# A minibinder against a thioredoxin-dependent peroxiredoxin

The target was a thioredoxin-dependent peroxiredoxin from Ignavibacteriales.

Target sequence: MKTKFLLLTLYLIISGFIMAQHKNTVANSAEEVCPIKIGSEIPDVIIHALEGNEISIRKVIDGRKSIIIFYRGGWCPYCNLHLSELQSIEDDLLKLGYKLIALSMDKPEKLFRSLEKNHLKYELYSDSKANASEEFGVAFKVGDEYVNKLKGFNMDIEAESGERHHILPVPSVFLVDEKGVIKFEYVNPDYKERISGKLLLEVAKQY

Starting binder sequence: QSDFDEVVREAREIFERHRDSLRRGERAAAEPELRRLKAKVAERFGPDFGPKQFFALAYFDMFGDDPEDFFDDFDD

A model of the two together, with the target as the first chain:
């Protein structure tokens, strides 16, 4: 009786640890994402630079306060407008000591188009492999019907990412301190809504 | 609130006001409002913001229908 109870207790503890590690999976919908929590240290994930080389997100941050933006891709008109709005506050964020970086499913060679089109000064990185999106808990699988509808708009997410996984990030913002700890997050499953530049700047002043 | 939220909301309001004609493929009644919004977005965000794709996505989000080539001339 004691031996079976101890084995069951150990099994439950191990299962609980395994379940906690599994929290960073691809969700079935934007509404079902489970982002990493405020107070967590950002995961050390591999993303791709504009030139295509691998780089650790922690190396990109390089011990600086940072604002990490997840957007769908340069093919998304809503994302382009939001990136442009955030450009208008970048100088103020730099004065507060922040580095601004943006991640999307776009493959590296597609990032140049977004930089040029939106006249961006802040850094764009490719998360086309979904490493960062999964570990930050903002990744979800897009249904085949929606993928086909996007193709009808000349928005081919397979071509833009160079992947067939049909994964997108929920558009989101993470504010990270010099120790790599998340202090603030905005994650809205409705991709038609974004944190305003004004609100983001006011939040950034607090940290 | 944000300039982004404002222009998306305005597109949806135009689409709602002209729902029946737009879904029949008729743009004439909405044309002045759509062109005014395009100009507003271009002034705030730059003329190469992707007007065709912006309105096509907003149309799809509103109606669930593929606009096809309905906004193709907005990138001119």
């Amino acid at each position: 009786m004691k031996t079976k109870f101890l084995l069951l207790t150990l099994y439950l503890i191990i299962s609980g640890f395994i379940m906690a590690q599994h929290k960073n999976t691809v969700a079935n919908s934007a509404e079902e994402v489970c982002p990493i929590k405020i107070g967590s240290e950002i995961p050390d994930v591999i993303i791709h630079a504009l030139e295509g080389n691998e780089i650790s997100i922690r190396k990109v941050i390089d011990g600086r306060k940072s604002i990490i933006i997840f957007y769908r891709g340069g093919w998304c008109p809503y994302c382009n407008l939001h990136l442009s709005e955030l450009q208008s506050i970048e100088d103020d964020l730099l004065k507060l000591g922040y580095k601004l970086i943006a991640l999307s499913m776009d493959k590296p060679e597609k990032l140049f188009r977004s930089l040029e089109k939106n006249h961006l000064k802040y850094e764009l990185y490719s998360d086309s492999k979904a490493n960062a999106s999964e570990e930050f808990g903002v990744a979800f699988k897009v249904g085949d019907e929606y993928v086909n509808k996007l193709k009808g708009f000349n928005m081919d997410i397979e071509a833009e990412s160079g992947e067939r996984h049909h994964i997108l990030p929920v558009p989101s913002v993470f504010l990270v301190d010099e120790k790599g700890v998340i202090k603030f997050e905005y994650v809205n499953p409705d991709y038609k809504e974004r944190i305003s530049g004004k609100l983001l700047l006011e939040v950034a002043k607090q940290y | 609130q944000s300039d982004f939220d404002e222009v998306v909301r305005e597109a949806r309001e135009i689409f709602e006001r002209h729902r029946d004609s737009l879904r029949r493929g008729e743009r004439a009644a909405a044309e002045p409002e759509l062109r005014r919004l395009k100009a507003k977005v271009a002034e705030r965000f730059g003329p190469d913001f992707g007007p065709k794709q912006f309105f096509a996505l907003a149309y799809f989000d509103m109606f669930g229908d593929d606009p096809e080539d309905f906004f193709d001339d907005f990138d001119d």

All structures and binding effects here were computed rather than measured, so experiments might show otherwise.

## 1. Mutant D66H

D66H was predicted to leave the strength of the complex about unchanged. In a loop of the binder, D66 had only grazed the target's F153, whereas histidine packed against that ring. The closer contact apparently offered no net advantage over the aspartate, and the starting sequence remained the best design so far.

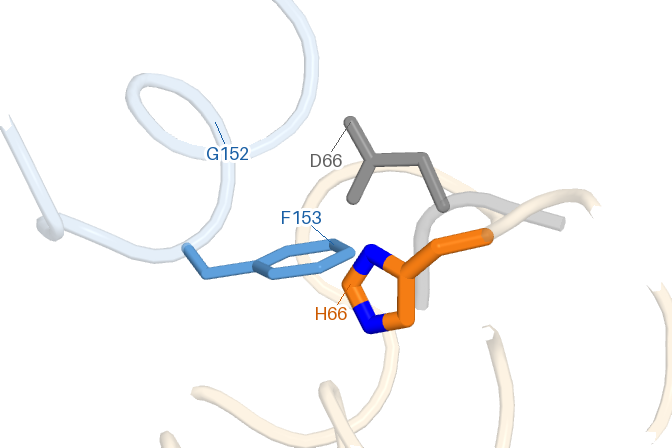
The D66H edit beside target residues G152 and F153, with the old side chain in gray, the new one in orange and the target's residues in blue. The close-ups each come from a single predicted structure, whose polar contacts are dashed; only those that persist from model to model count as bonds in the text.

## 2. Mutant S2G, R44I

With S2G and R44I in place, predicted binding fell. The binder's S2, in the loop before helix 1, had rested against the target's S196, while R44 in helix 2 had no lasting partner on the target. The mutant could not be placed reliably, so its contacts were unknown. Glycine may have removed a small anchor, or isoleucine may have disturbed helix 2, but the effects could not be separated. Both edits were dropped.

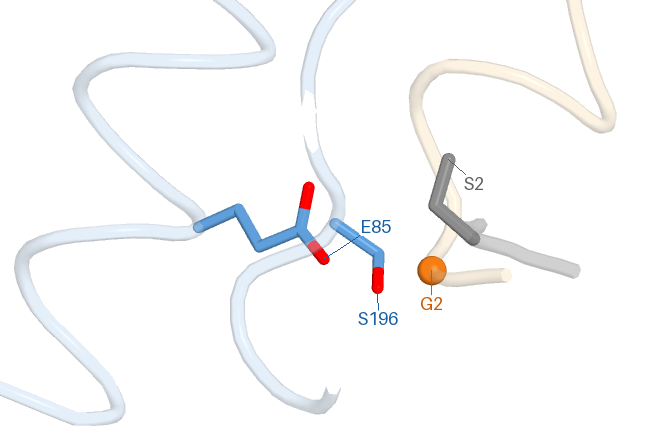
The S2G edit with target residues E85 and S196.

## 3. Mutant V8I

The computed affinity of the V8I variant came out about even with that of the best design so far. Valine and isoleucine both packed from helix 1 against the target's Y78, so the extra methylene group found no new partner. Nearby, the binder's D5 came close to the target's E193, another negative charge. Valine was retained.

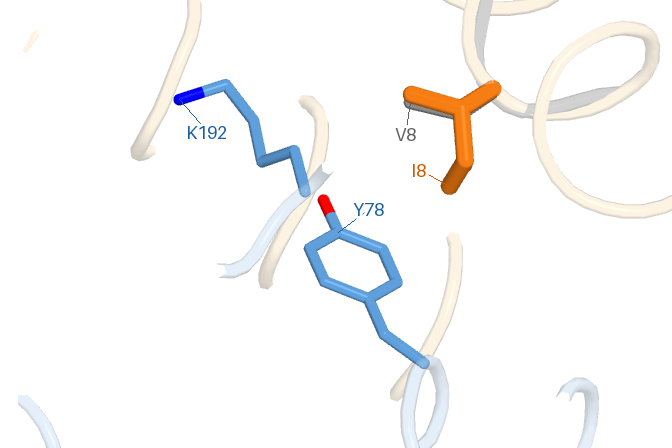
The V8I edit near target residues Y78 and K192.

## 4. Mutant D61M

The binder bearing D61M was predicted to engage the target less tightly than the best design so far. From helix 3, D61 had formed a hydrogen bond to the target's Y191 and lain against K192. Methionine is uncharged and a poor hydrogen-bond acceptor, which probably made it a worse match for a tyrosine and a lysine. The mutant's modelled position was too uncertain to confirm this, and D61 stayed.

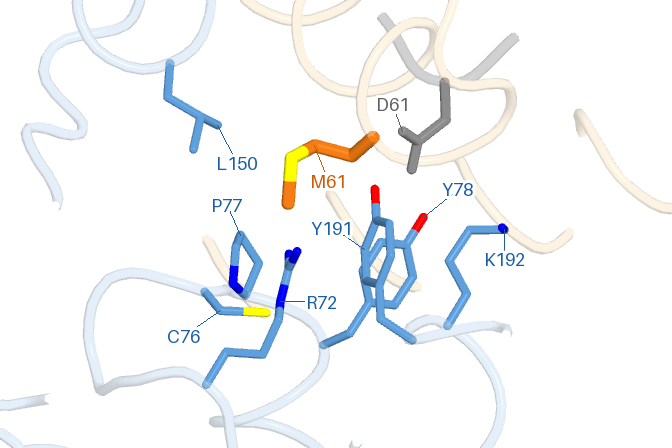
The D61M edit among target residues including Y78, Y191 and K192.

## 5. Mutant E6R, G50N

Together, E6R and G50N were expected to strengthen the complex greatly. Yet position 6, in the binder's helix 1, made no persistent target contact before or after. In the loop preceding helix 3, G50 had brushed the target's K117, and N50 held no regular partner.

The contact gains lay elsewhere. The binder's F4 began to pack against the target's H82, and the backbone of the binder's D3 formed a hydrogen bond to the target's E85, although this brought like charges together. The binder's F54 lost its packing against the target's P77. Helix 1 may have settled differently, perhaps because arginine eased repulsion within an acidic stretch, but neither edit could be credited alone. Both were carried forward in the new best design so far.

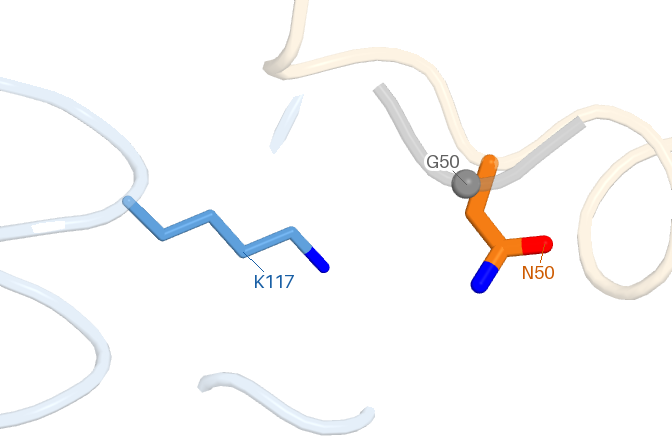
The G50N edit with target residue K117.

## 6. Mutant F4Y

With F4Y in place, predicted binding rose. Near the start of helix 1, the binder's F4 had packed among the target's Y78, L81, H82, K192 and R194, with its backbone hydrogen-bonded to E85. Tyrosine preserved all of this, added packing against E85 and formed a hydrogen bond to the backbone of K192. The likely advantage was a ring that still filled the pocket while its hydroxyl reached a polar partner.

Other contacts shifted as well. The binder's V41 and F54 packed against the target's L81 and P77, respectively, and the binder's Q53 bonded to the target backbone at F153. The binder's D5 lost contacts with the target's E193 and R194, as did V8 with K192. The edit was carried forward.

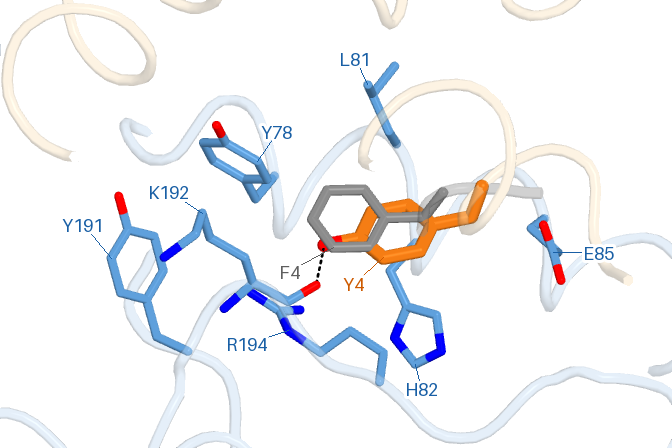
The F4Y edit among target residues Y78, L81, H82, E85, Y191, K192 and R194.

## 7. Mutant A58M

Set against the best design so far, the A58M variant came out ahead in computed affinity. Alanine in the binder's helix 3 had scarcely reached the target's Y78, whereas methionine packed against both Y78 and K192. Lysine offers a hydrocarbon stem as well as a charge, and a larger nonpolar side chain plausibly filled vacant space beside it.

The binder also gained a salt bridge from R12 to the target's D190, packing from Q53 onto the target's P77, and a hydrogen bond from the F54 backbone to the target's Y78. A58M joined F4Y, E6R and G50N in the best design so far.

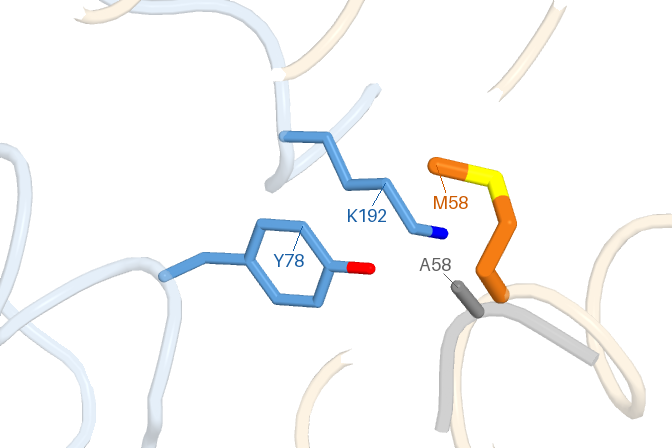
The A58M edit beside target residues Y78 and K192.

## 8. Mutant Y4N

The binder bearing Y4N was predicted to engage the target far less tightly than the best design so far. Asparagine still touched the target's L81, and it formed hydrogen bonds to that residue's backbone and to E85. It lacked, however, the ring's packing against Y78, H82, K192 and R194, along with the bond to the K192 backbone. The binder's V41 and F49 also came away from L81. New hydrogen bonds seemed unable to compensate for a largely emptied pocket, and tyrosine was kept.

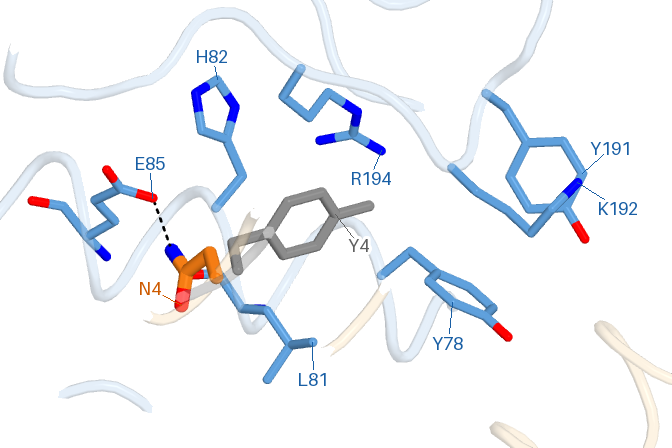
The Y4N edit with target residues including Y78, L81, H82, E85 and K192.

## 9. Mutant F60Y

F60Y was expected to leave the complex about as stable as before. At this position in the binder's helix 3, either ring lay against the target's Y146, K149 and F153. Unlike the hydroxyl added at position 4, this one found no hydrogen-bond partner on the target, which may explain why it brought no gain. The edit was not adopted.

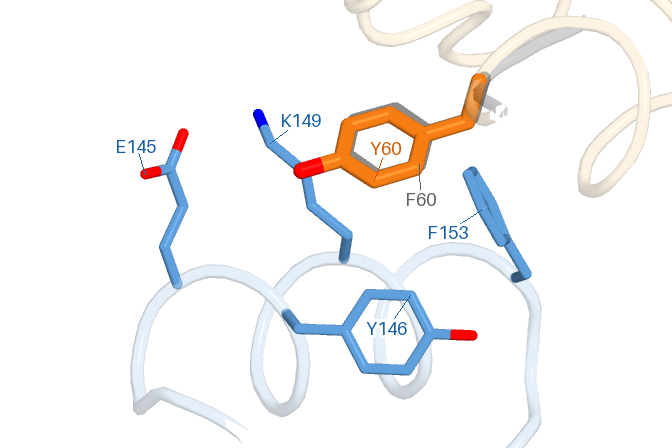
The F60Y edit near target residues E145, Y146, K149 and F153.

## 10. Mutant D48K

With D48K in place, modelled binding stayed roughly level. In the loop after the binder's helix 2, D48 had hydrogen-bonded to the target's S84 and packed against S84 and N118. Lysine gave up S84 but kept N118 and reached K117. Tolerance of this charge reversal suggested that the site did not depend on an acid, or that the exchanged contacts balanced out. Aspartate remained.

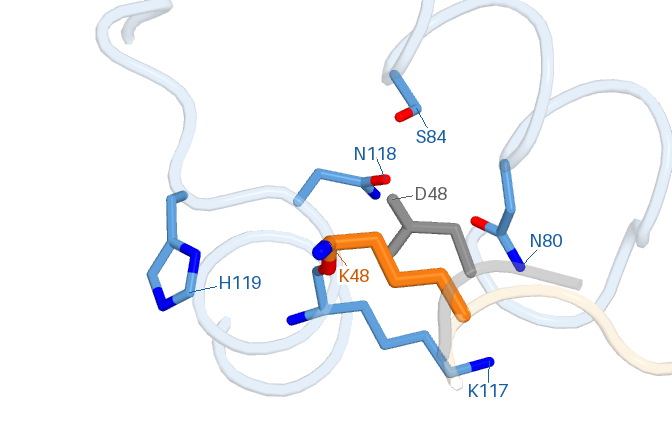
The D48K edit with target residues including S84, K117 and N118.

## 11. Mutant F49Y

The predicted affinity of the F49Y variant was on a par with that of the best design so far. This binder loop residue packed against the target's L81 with or without the hydroxyl. Elsewhere, the binder's Y4 stopped packing against the target's E85, and the binder's Q53 lost its hydrogen bond to the target backbone at N154, at no evident net cost. Phenylalanine was retained.

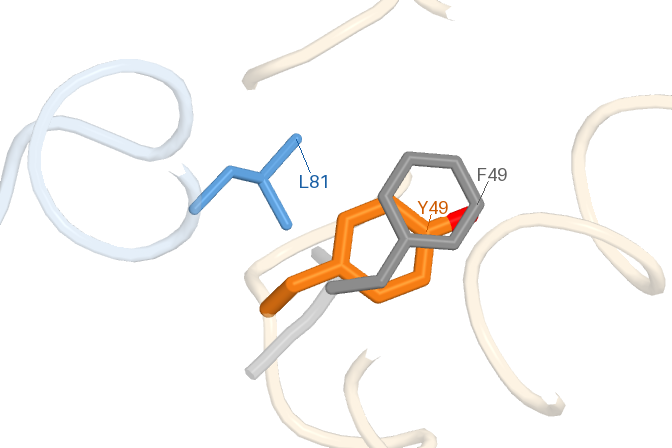
The F49Y edit beside target residue L81.

## 12. Mutant P51Y

The binder bearing P51Y was computed to hold the target less tightly than the best design so far. Neither residue at this position in helix 3 kept in contact with the target, so direct contacts did not explain the result.

The binder's F49 gained packing against the target's P77, but Y4 and V41 lost theirs against the target's E85 and L81, respectively. The salt bridge from the binder's R12 to the target's D190 also disappeared. Proline often suits the first turn of a helix, and its rigidity may have helped position the binding face. The edit was discarded.

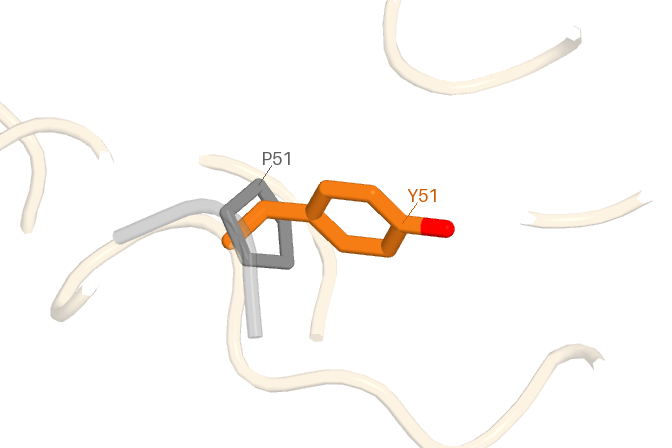
The P51Y edit, with no target residue near enough to be drawn.

## 13. Mutant Y4F

The reversion Y4F was expected to weaken the complex. Phenylalanine still packed among the target's Y78, L81, H82, K192 and R194, and its backbone still bonded to E85. Missing were the hydrogen bond to the K192 backbone, the packing against E85 and the contact between the binder's V41 and the target's L81. Taken with the much larger predicted loss for Y4N, this suggested that the ring supplied much of the anchoring and the hydroxyl added to it. Y4 stayed.

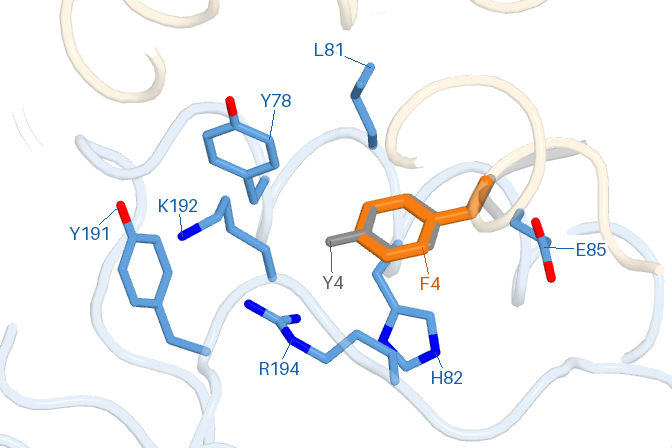
The Y4F edit among target residues including Y78, H82, E85, K192 and R194.

## 14. Mutant A56L

With A56L in place, predicted binding held about steady. Alanine in the binder's helix 3 already touched the target's F153. Leucine did the same, while the neighboring binder residue L57 lost its own contact with that ring. The added bulk appeared to redistribute packing without extending it, and the edit was not kept.

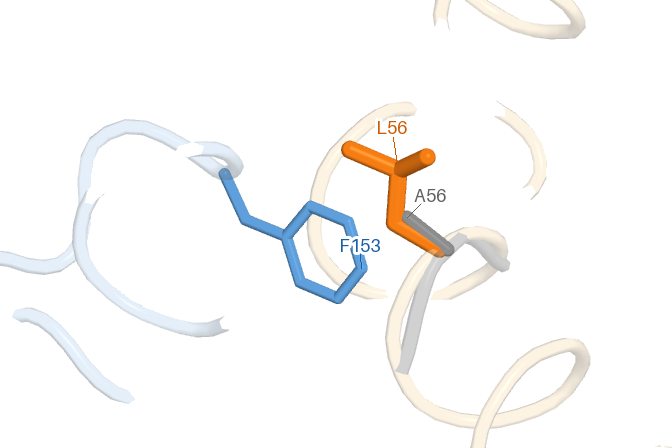
The A56L edit beside target residue F153.

## 15. Mutant V41A

In computed affinity, the V41A variant came out about even with the best design so far. Shortening this side chain in the binder's helix 2 removed its packing against the target's L81, while the binder's V8 gained contact with the target's K192. V41 may have been dispensable because the binder's Y4, F45, F49 and F54 also covered L81. With no gain predicted, valine remained.

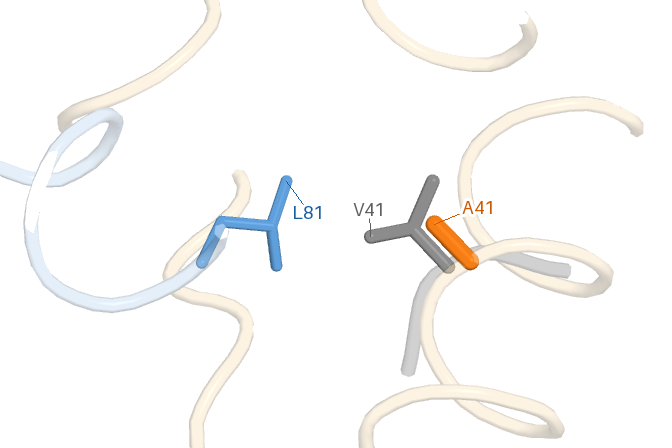
The V41A edit with target residue L81.

## 16. Mutant M58L

The binder bearing M58L was predicted to engage the target about as tightly as the best design so far. From helix 3, leucine maintained methionine's packing against the target's K192 but not against Y78. The earlier gain over alanine therefore seemed to reflect nonpolar bulk reaching K192 more than any need for sulfur or for the Y78 contact. Methionine was retained.

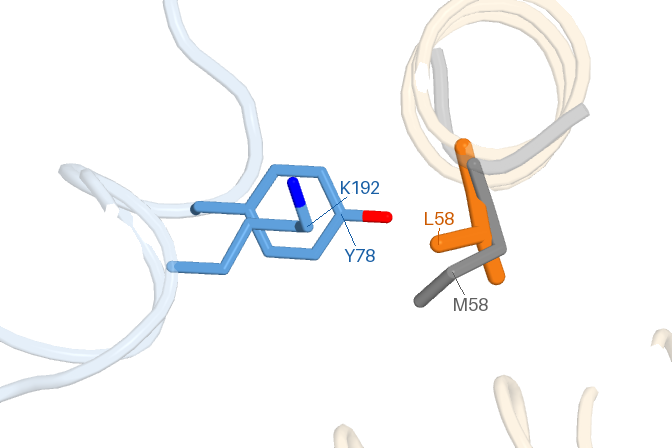
The M58L edit near target residues Y78 and K192.

## 17. Mutant F54Y

F54Y was expected to weaken the complex severely. In the binder's helix 3, both residues packed against the target's P77, Y78 and L81, and both used their backbone to hydrogen-bond to Y78. The binder's Y4 lost its packing against the target's E85, but that had also happened with F49Y without a predicted penalty.

The contacts thus did not account for the size of the effect. One possibility was that the hydroxyl entered a snug, largely nonpolar site, where it crowded its neighbors or shed water without gaining a partner. Phenylalanine stayed.

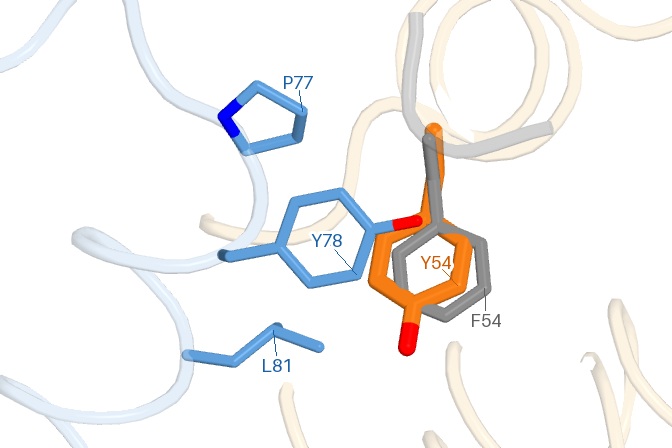
The F54Y edit with target residues P77, Y78 and L81.

## 18. Mutant V41W

With V41W in place, modelled binding stayed about level. Despite its size, tryptophan in the binder's helix 2 lost valine's contact with the target's L81 and established no other. The binder's Q53 also lost its bond to the target backbone at N154, and the binder's D66 lost its salt bridge to the target's K149. As with V41A, the result suggested that little depended on this side chain, and the edit was not adopted.

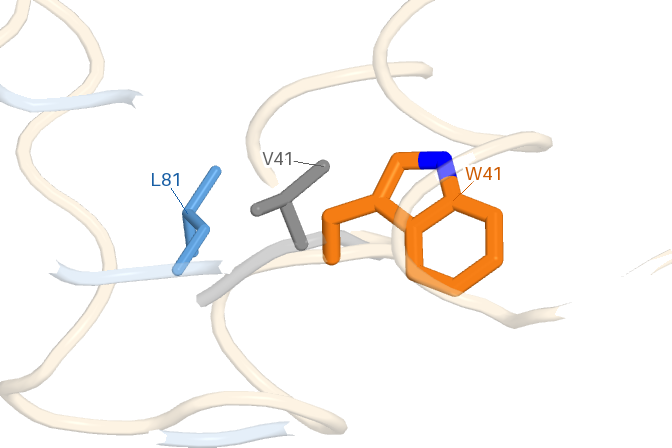
The V41W edit beside target residue L81.

## The final design and what the target wanted

The best design overall was the mutant from trial 7, carrying F4Y, E6R, G50N and A58M. It was predicted to bind far better than the starting design, and its interface was modelled with confidence.

Final binder sequence: QSDYDRVVREAREIFERHRDSLRRGERAAAEPELRRLKAKVAERFGPDFNPKQFFALMYFDMFGDDPEDFFDDFDD

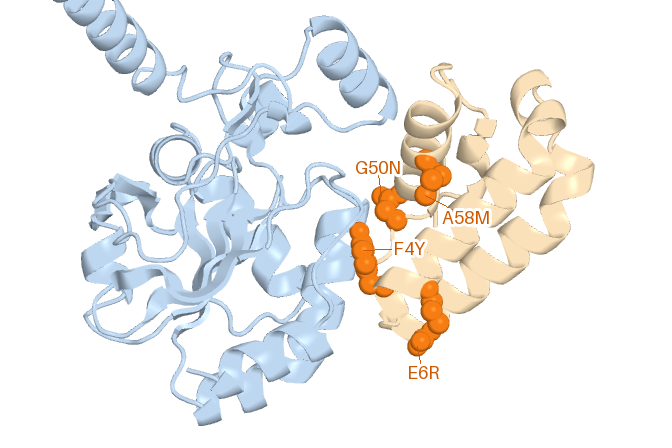
The whole final complex, with the target in pale blue, the binder in pale orange and the side chains changed by F4Y, E6R, G50N and A58M as orange spheres.

The predictions favored aromatic anchors at binder positions 4 and 54, both against the target's Y78 and L81. Position 4 did best with tyrosine, which combined ring packing with a hydrogen bond to the target's K192 backbone, whereas position 54 strongly preferred phenylalanine to tyrosine. Near the target's K192, they favored methionine or leucine over alanine at binder position 58, and aspartate over methionine at 61. In the final complex, that aspartate bonded to the target's Y191 and formed a salt bridge with K192.

Binder residues without lasting target contacts also mattered: the predictions favored R6 and N50, tested only as a pair, and proline at 51. The substitutions tried at binder positions 8, 41, 48, 49, 56, 60 and 66 made little predicted difference. The changes to avoid, by the same predictions, were above all Y4N and F54Y, followed by Y4F, D61M, P51Y and the combination of S2G with R44I.